A minibinder against a DUF6922 domain-containing protein

A helical tryptophan, with an arginine and a lysine close by, is the most distinctive residue of this site on the DUF6922 domain-containing protein from the Parcubacteria group. A neighboring helix adds further aromatic residues, leucines and another arginine. The binder is a 94-residue minibinder.

Target sequence: MKQGDSNNPIEPIEFRPALFWDVDPKTIDPEKNARYIIERILDFGNDYEIRWVWKFYSRDLISDVVGKSRGLFPRTKVFWNLLLANK

Starting binder: SNLSRAEQIEILKKAFAKYMSDFEEIIYDFANYAEDPDFASLRKLSTLVKDMEEQIEAGDKMDIKYSKSLISRASKLVTKIRKSPEYIEIKKNN

This is the structural model for those sequences.
């Protein structure tokens, strides 16, 4: 089952200021800022936000972010690497 | 039972291997077939498996009481996942 890419029809979630504390959330673009969004939600997001990421972005993009990120918590990287390697 | 420490460690390692195998099956199934994976349960099970790996690495220094608690928690979580509607549907349709 494929996750959607940049053309996924599901609606973007509201980006909580508490989650994206370093920018004006209104300026966050799900397409242009995908890597930033994925990184922040995988570490700090609630279940709803994580499920949205899973459905909105391709697994290849999520995997690339997890693999290249220097900012994700080690336990986040361990879990997501395991989850994504088993596809 | 009157098992030696070495015998208890070997039994616990076999149990750990079983739950590691259960985790591999469950995470594969959710990753490949779930529309909406149970990320919370998967993350908890992943942490238990990591803790089991650390106990295996401890070798003769394994904490037997702690290791039994890891097995108990993994058993309950695996049972909960396998009884969940989402997982039953995955196994039915694989």
């Amino acid at each position: 089952m494929k996750q959607g890419d940049s053309n996924n029809p599901i609606e973007p979630i509201e980006f909580r200021p508490a989650l994206f504390w370093d920018v004006d959330p209104k300026t966050i673009d799900p397409e242009k800022n995908a890597r930033y969004i994925i990184e922040r939600i995988l570490d700090f997001g609630n279940d709803y936000e994580i499920r949205w990421v899973w459905k909105f972005y391709s697994r290849d993009l999520i995997s690339d972010v997890v693999g290249k990120s220097r900012g994700l918590f080690p336990r986040t990287k361990v879990f997501w690497n395991l989850l994504l390697a088993n596809k | 039972s009157n098992l030696s420490r070495a015998e208890q460690i070997e039994i616990l390692k076999k149990a750990f291997a079983k739950y590691m195998s259960d985790f591999e099956e469950i995470i594969y199934d959710f990753a490949n077939y779930a529309e909406d994976p149970d990320f919370a349960s998967l993350r908890k099970l992943s942490t238990l498996v990591k803790d089991m790996e650390e106990q295996i690495e401890a070798g003769d220094k394994m904490d037997i009481k702690y290791s039994k608690s890891l097995i108990s928690r993994a058993s309950k979580l695996v049972t909960k996942i396998r009884k969940s509607p989402e997982y039953i549907e995955i196994k039915k349709n694989n």

At the start, the binder's first helix lays F23, I27 and A31 against target L82 and L83. In the following loop, D36 pairs with target R51 and P37 rests on the tryptophan, W54. From the second helix, F39 reaches in beside W54, while L42 and R43 meet target F79.

All structures and changes in binding described here come from computation, not measurement. Each step makes one or more swaps in the reference, the best design so far, and swaps carry forward only when they improve on it.

Computed against the starting design, Y28R is flat for binding. The tyrosine, on the first helix, leans on target N86, whereas the arginine finds no lasting partner. Other contacts rearrange, including a new salt bridge from binder R43 to target D47, so the tyrosine appears dispensable or easily compensated.

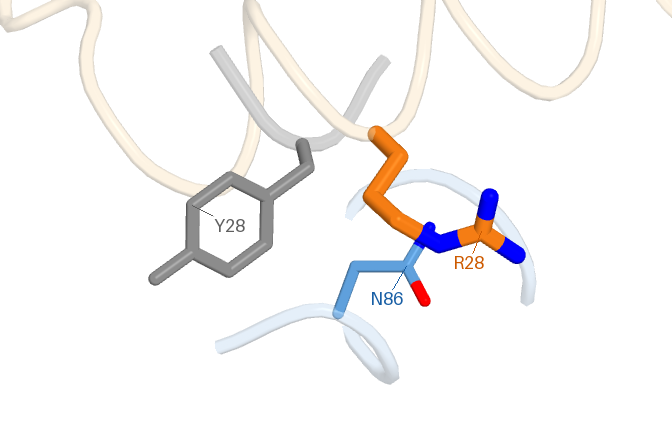
Y28R beside target N86, with the old side chain in gray, the new one in orange and the target in blue. Only one of the repeated predictions is pictured each time, with dashes for its possible hydrogen bonds; the description keeps to bonds found in a majority of the models.

The modeled complex suggests that F39G greatly loosens binding relative to the reference. The phenylalanine sits among target I50, R51, W54, F79, W80 and L83, and the glycine variant cannot be placed reliably. Removing the side chain presumably empties a largely nonpolar pocket.

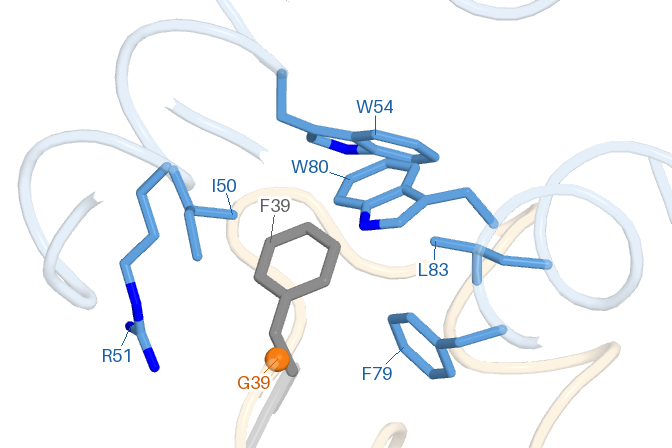
F39G laid onto the reference pose, among target I50, R51, W54, F79, W80 and L83.

I27A is likely a setback. The isoleucine, on the first helix, covers target L82 and L83, and with alanine the binding geometry becomes uncertain. A methyl group is probably too short to shield these leucines from water.

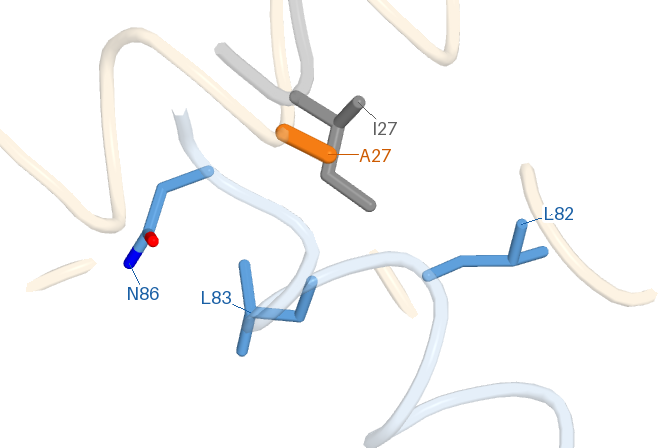
I27A with target L82, L83 and N86.

Applied to this binder, A34I+A40L is predicted to be detrimental to binding. Loop residue A34 has no regular contact with the target, and A40, on the second helix, only grazes target D47. The variant yields no dependable pose, so contacts do not explain the loss, and neither swap can be singled out.

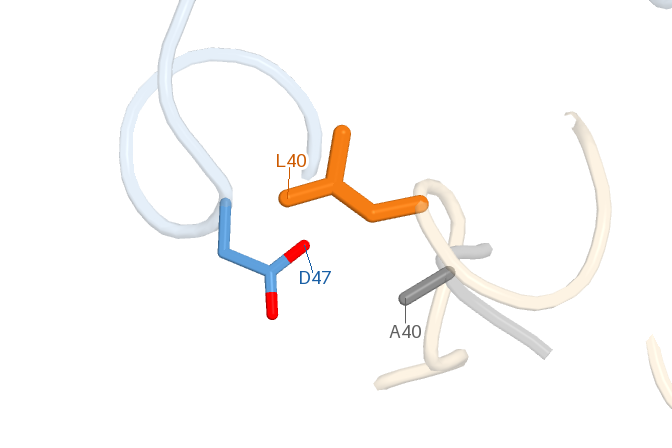
A40L next to target D47.

Scoring F39M suggests much poorer binding to the target. Where phenylalanine fills the pocket by target W54 and W80, methionine leaves the model without a settled arrangement. Nonpolar character alone seems insufficient, perhaps because a slender, flexible chain fills the space poorly and costs more to immobilize.

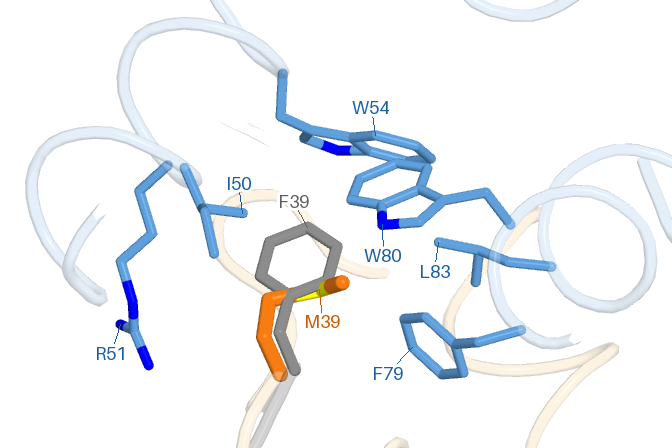
F39M overlaid on the reference pose, with target I50, R51, W54, F79, W80 and L83.

Computed against the reference, A31R+D36Y leaves binding about level. On the first helix, R31 keeps alanine's contact with target L83, extends to L84 and A85, and hydrogen bonds to the backbone of L82. In the loop, Y36 lies against target R51, W54 and K55 but gives up aspartate's salt bridge to R51. Gains and losses may cancel, and neither swap is kept.

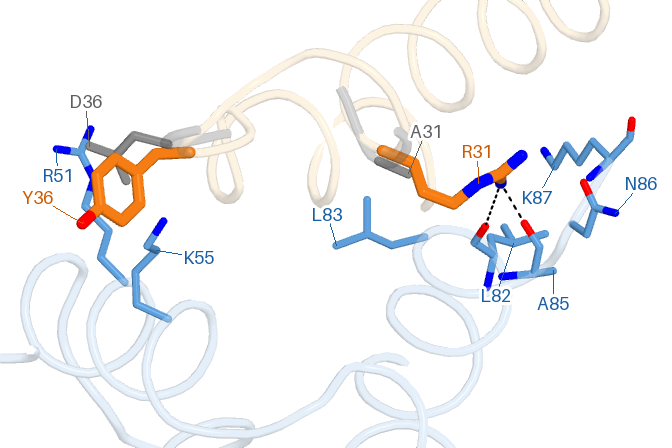
A31R+D36Y with target R51, K55, L82, L83, A85, N86 and K87.

Modeling suggests that S1H+I27K loosens binding sharply. Binder S1, at the chain's tip, has no stable target contact, I27 covers target L82 and L83, and the variant has no trustworthy placement. A charge against those leucines is the plausible cause, although this step does not separate the swaps.

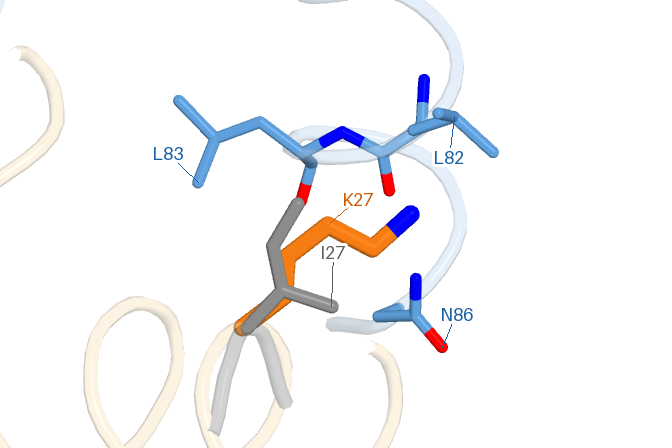
I27K superimposed on the reference pose, near target L82, L83 and N86.

T47D is likely a large improvement. The threonine, on the second helix, has no consistent partner, but the aspartate forms a salt bridge with target R75, along with a backbone hydrogen bond. The pose shifts, bringing binder E24 onto target L82 and binder A31 onto target W54, while binder F23 and P37 lose their respective contacts with those residues. Pairing a carboxylate with the arginine plausibly anchors this part of the helix. The variant becomes the reference.

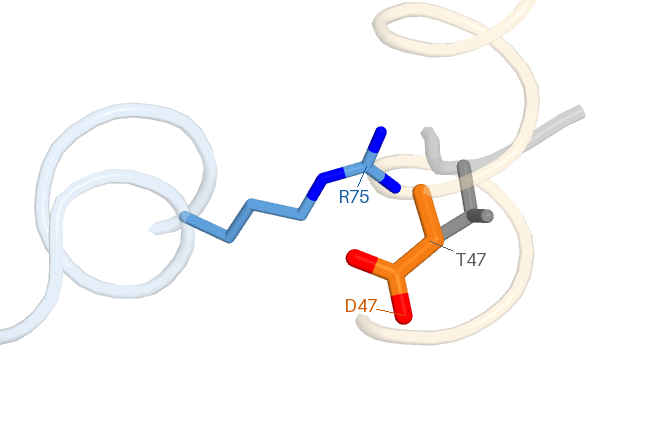
T47D facing target R75.

Applied to the new reference, F39R is predicted to be strongly detrimental to binding. In the shifted pose, phenylalanine still nestles against target I50, R51, W54, F79 and L83, whereas the arginine variant has no well-defined position. Burying a positive charge here, next to target R51, is probably costly.

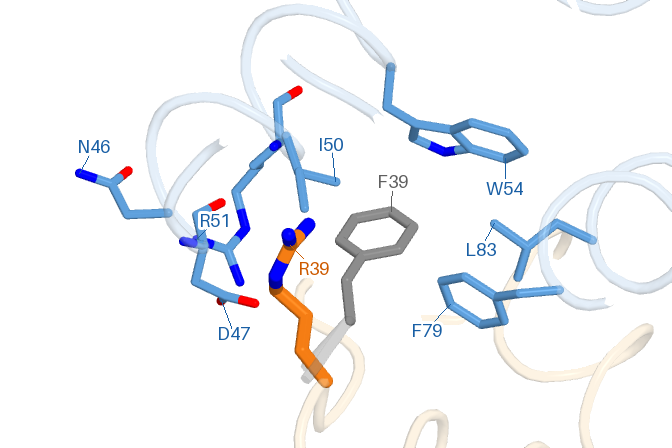
F39R laid onto the reference pose, with target residues including I50, R51, W54, F79 and L83.

Scoring E24W+K50V suggests better binding to the target. On the first helix, E24 touches target L82, but W24 makes no persistent contact. On the second, V50 lies against target R75 as the lysine does, without setting one positive charge beside another. Binder F23, P37 and F39 also regain their contacts with target L82, W54 and W80, respectively, though others lapse, including a salt bridge from binder D36 to target K55. Relief of repulsion is a reasonable reading, but the credit belongs to the pair, and both swaps join T47D in the reference.

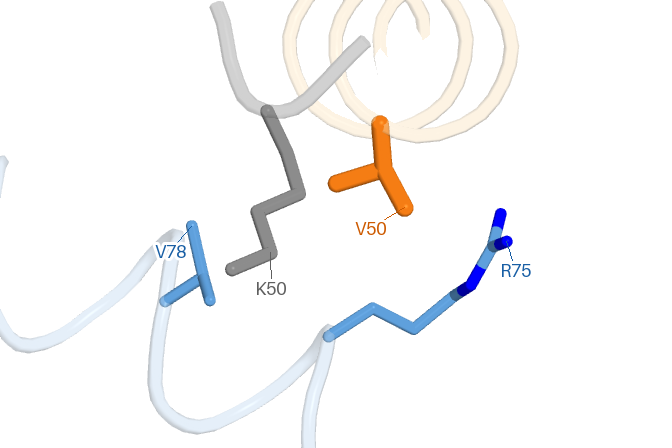
K50V with target R75 and V78.

Computed against this reference, R43T is strongly negative for binding. The arginine, on the second helix, hydrogen bonds to target T76 and stretches along T76 and F79, whereas threonine merely brushes F79. The position appears to use both the long aliphatic stem and the polar tip of arginine.

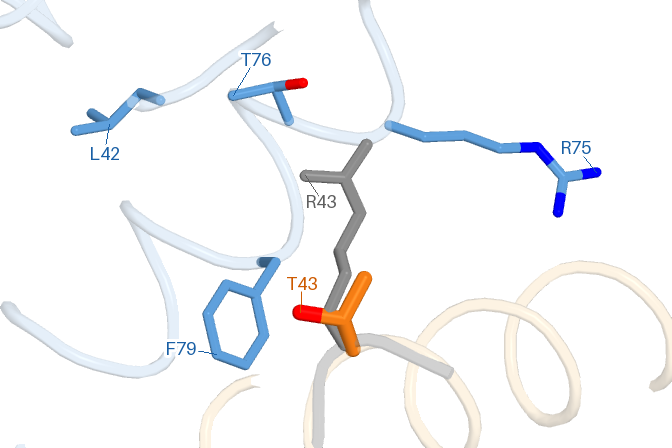
R43T among target L42, R75, T76 and F79.

The modeled complex suggests that L42V, on the binder's second helix, loosens binding. Both side chains touch target F79, so the contacts alone do not explain the difference. The shorter valine may fit less snugly, and its branching near the backbone is generally less suited to a helix.

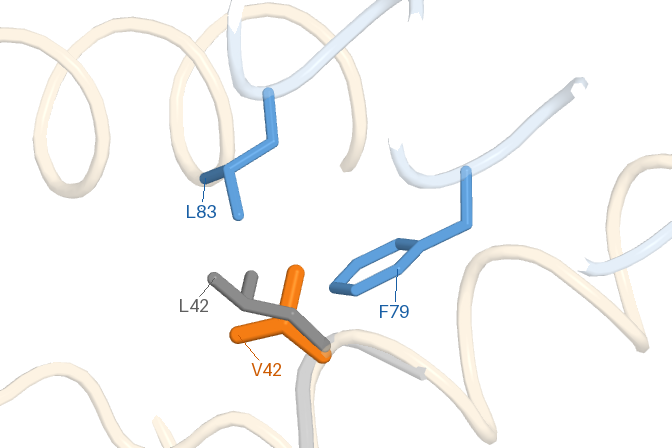
Binder swap L42V beside target F79 and L83.

A31E is likely a setback for binding. The alanine touches target L83 and shares a backbone hydrogen bond with K87. Glutamate spreads along target L83 through N86 and hydrogen bonds to N86 and the backbone of K87. The broader contact does not account for the loss. One possibility is that these bonds fail to repay the cost of stripping water from a carboxylate.

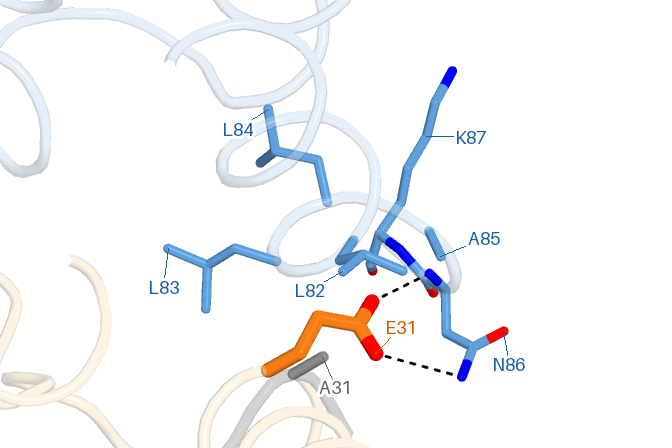
A31E along target L82 through K87.

Applied to the reference, F39I is predicted to be neutral for binding. Isoleucine retains target I50, W54, W80 and L83 and exchanges R51 for F79, while binder R43 moves from target T76 to I50. The pocket apparently accepts a compact, branched hydrocarbon in place of a ring, in contrast to the unbranched methionine. With no gain, F39 stays.

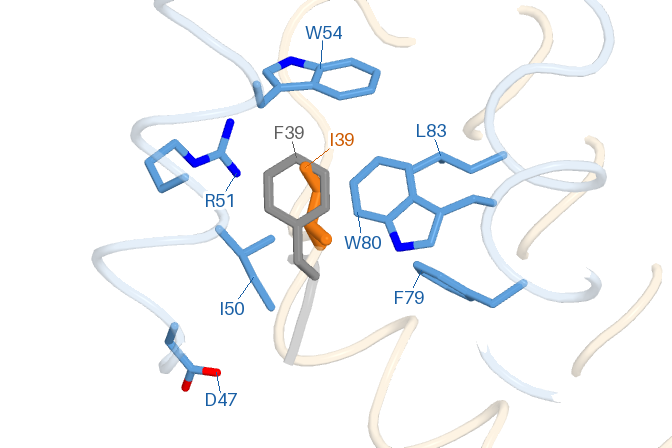
F39I surrounded by target D47, I50, R51, W54, F79, W80 and L83.

Scoring D36E suggests improved binding to the target. The loop aspartate forms a salt bridge with target R51. Glutamate preserves it, lies against that arginine and also pairs with target K55. The extra methylene seems to give the same charge enough reach to serve both basic residues, and the swap enters the reference.

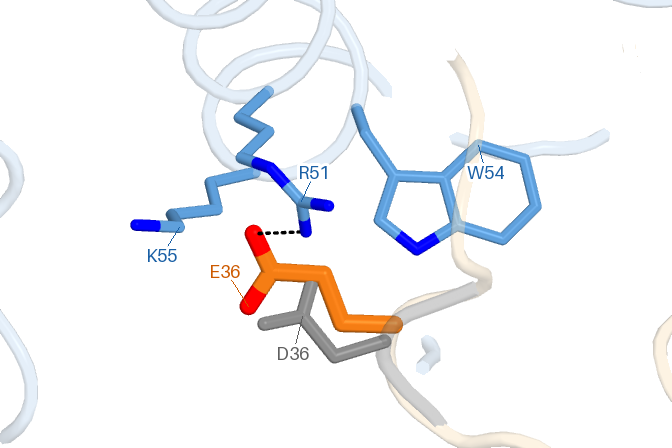
D36E with target R51, W54 and K55.

Computed against the updated reference, F39E is heavily negative for binding. The binder adopts a different pose, in which glutamate touches target L82 and abandons the pocket that phenylalanine occupies. A negative charge appears no more welcome there than a positive one, despite the nearby target R51.

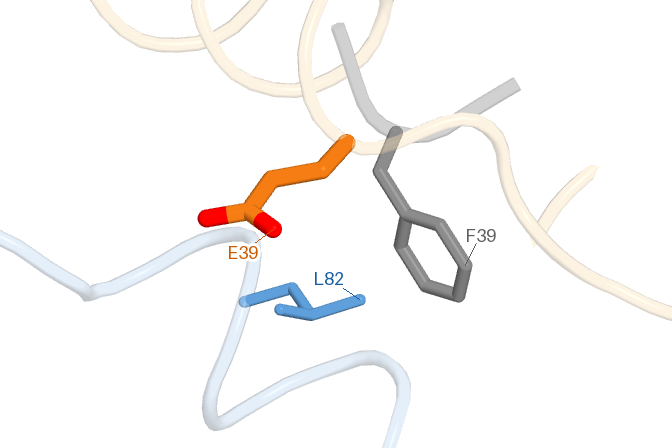
F39E near target L82, with the old binder laid onto the new pose.

The modeled complex suggests that F39L leaves binding essentially unchanged. Leucine keeps target I50, R51, W54 and W80, though it no longer meets L83. Like isoleucine, it probably supplies enough branched nonpolar bulk to stand in for the ring. The reference retains phenylalanine.

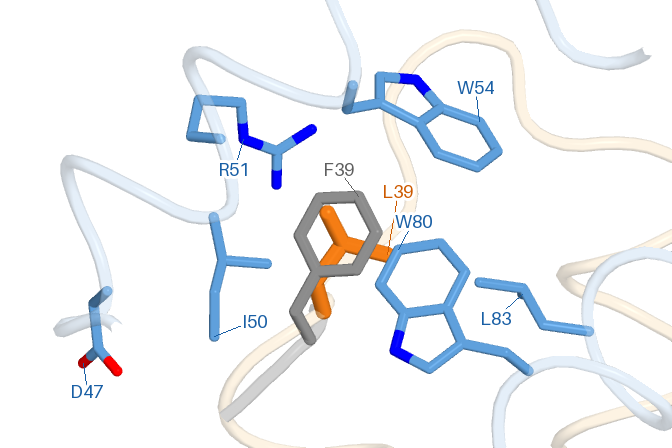
F39L among target D47, I50, R51, W54, W80 and L83.

The best design of the series carries E24W+D36E+T47D+K50V. It is predicted to bind far better than the start, and its interface is modeled with confidence.

Final binder: SNLSRAEQIEILKKAFAKYMSDFWEIIYDFANYAEEPDFASLRKLSDLVVDMEEQIEAGDKMDIKYSKSLISRASKLVTKIRKSPEYIEIKKNN

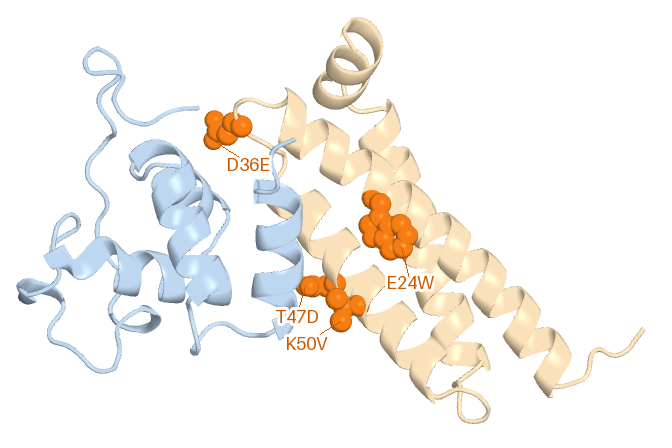
The whole final complex, with the target in pale blue, the binder in pale orange and side chains that differ from the start as orange spheres.

Against this target, the predictions favor a nonpolar center flanked by acidic residues. Binder position 39 needs a bulky ring or branched hydrocarbon for the pocket by target I50, W54 and W80, with phenylalanine, isoleucine and leucine about equal. Isoleucine at 27 covers target L82 and L83, leucine at 42 meets target F79, and arginine at 43 spans target T76 and F79. On one flank, glutamate at 36 reaches target R51 and K55. On the other, aspartate at 47 joins binder D51 and E54 around target R75, alongside valine at 50, which is favored in combination with tryptophan at 24.

The predictions disfavor glycine, methionine or either charge at binder position 39, shorter side chains at 27, 42 and 43, glutamate at 31 and probably lysine at 27. Extra contact alone is no assurance of better predicted binding: the favored designs keep the nonpolar center filled and match the target's positive charges at its edges.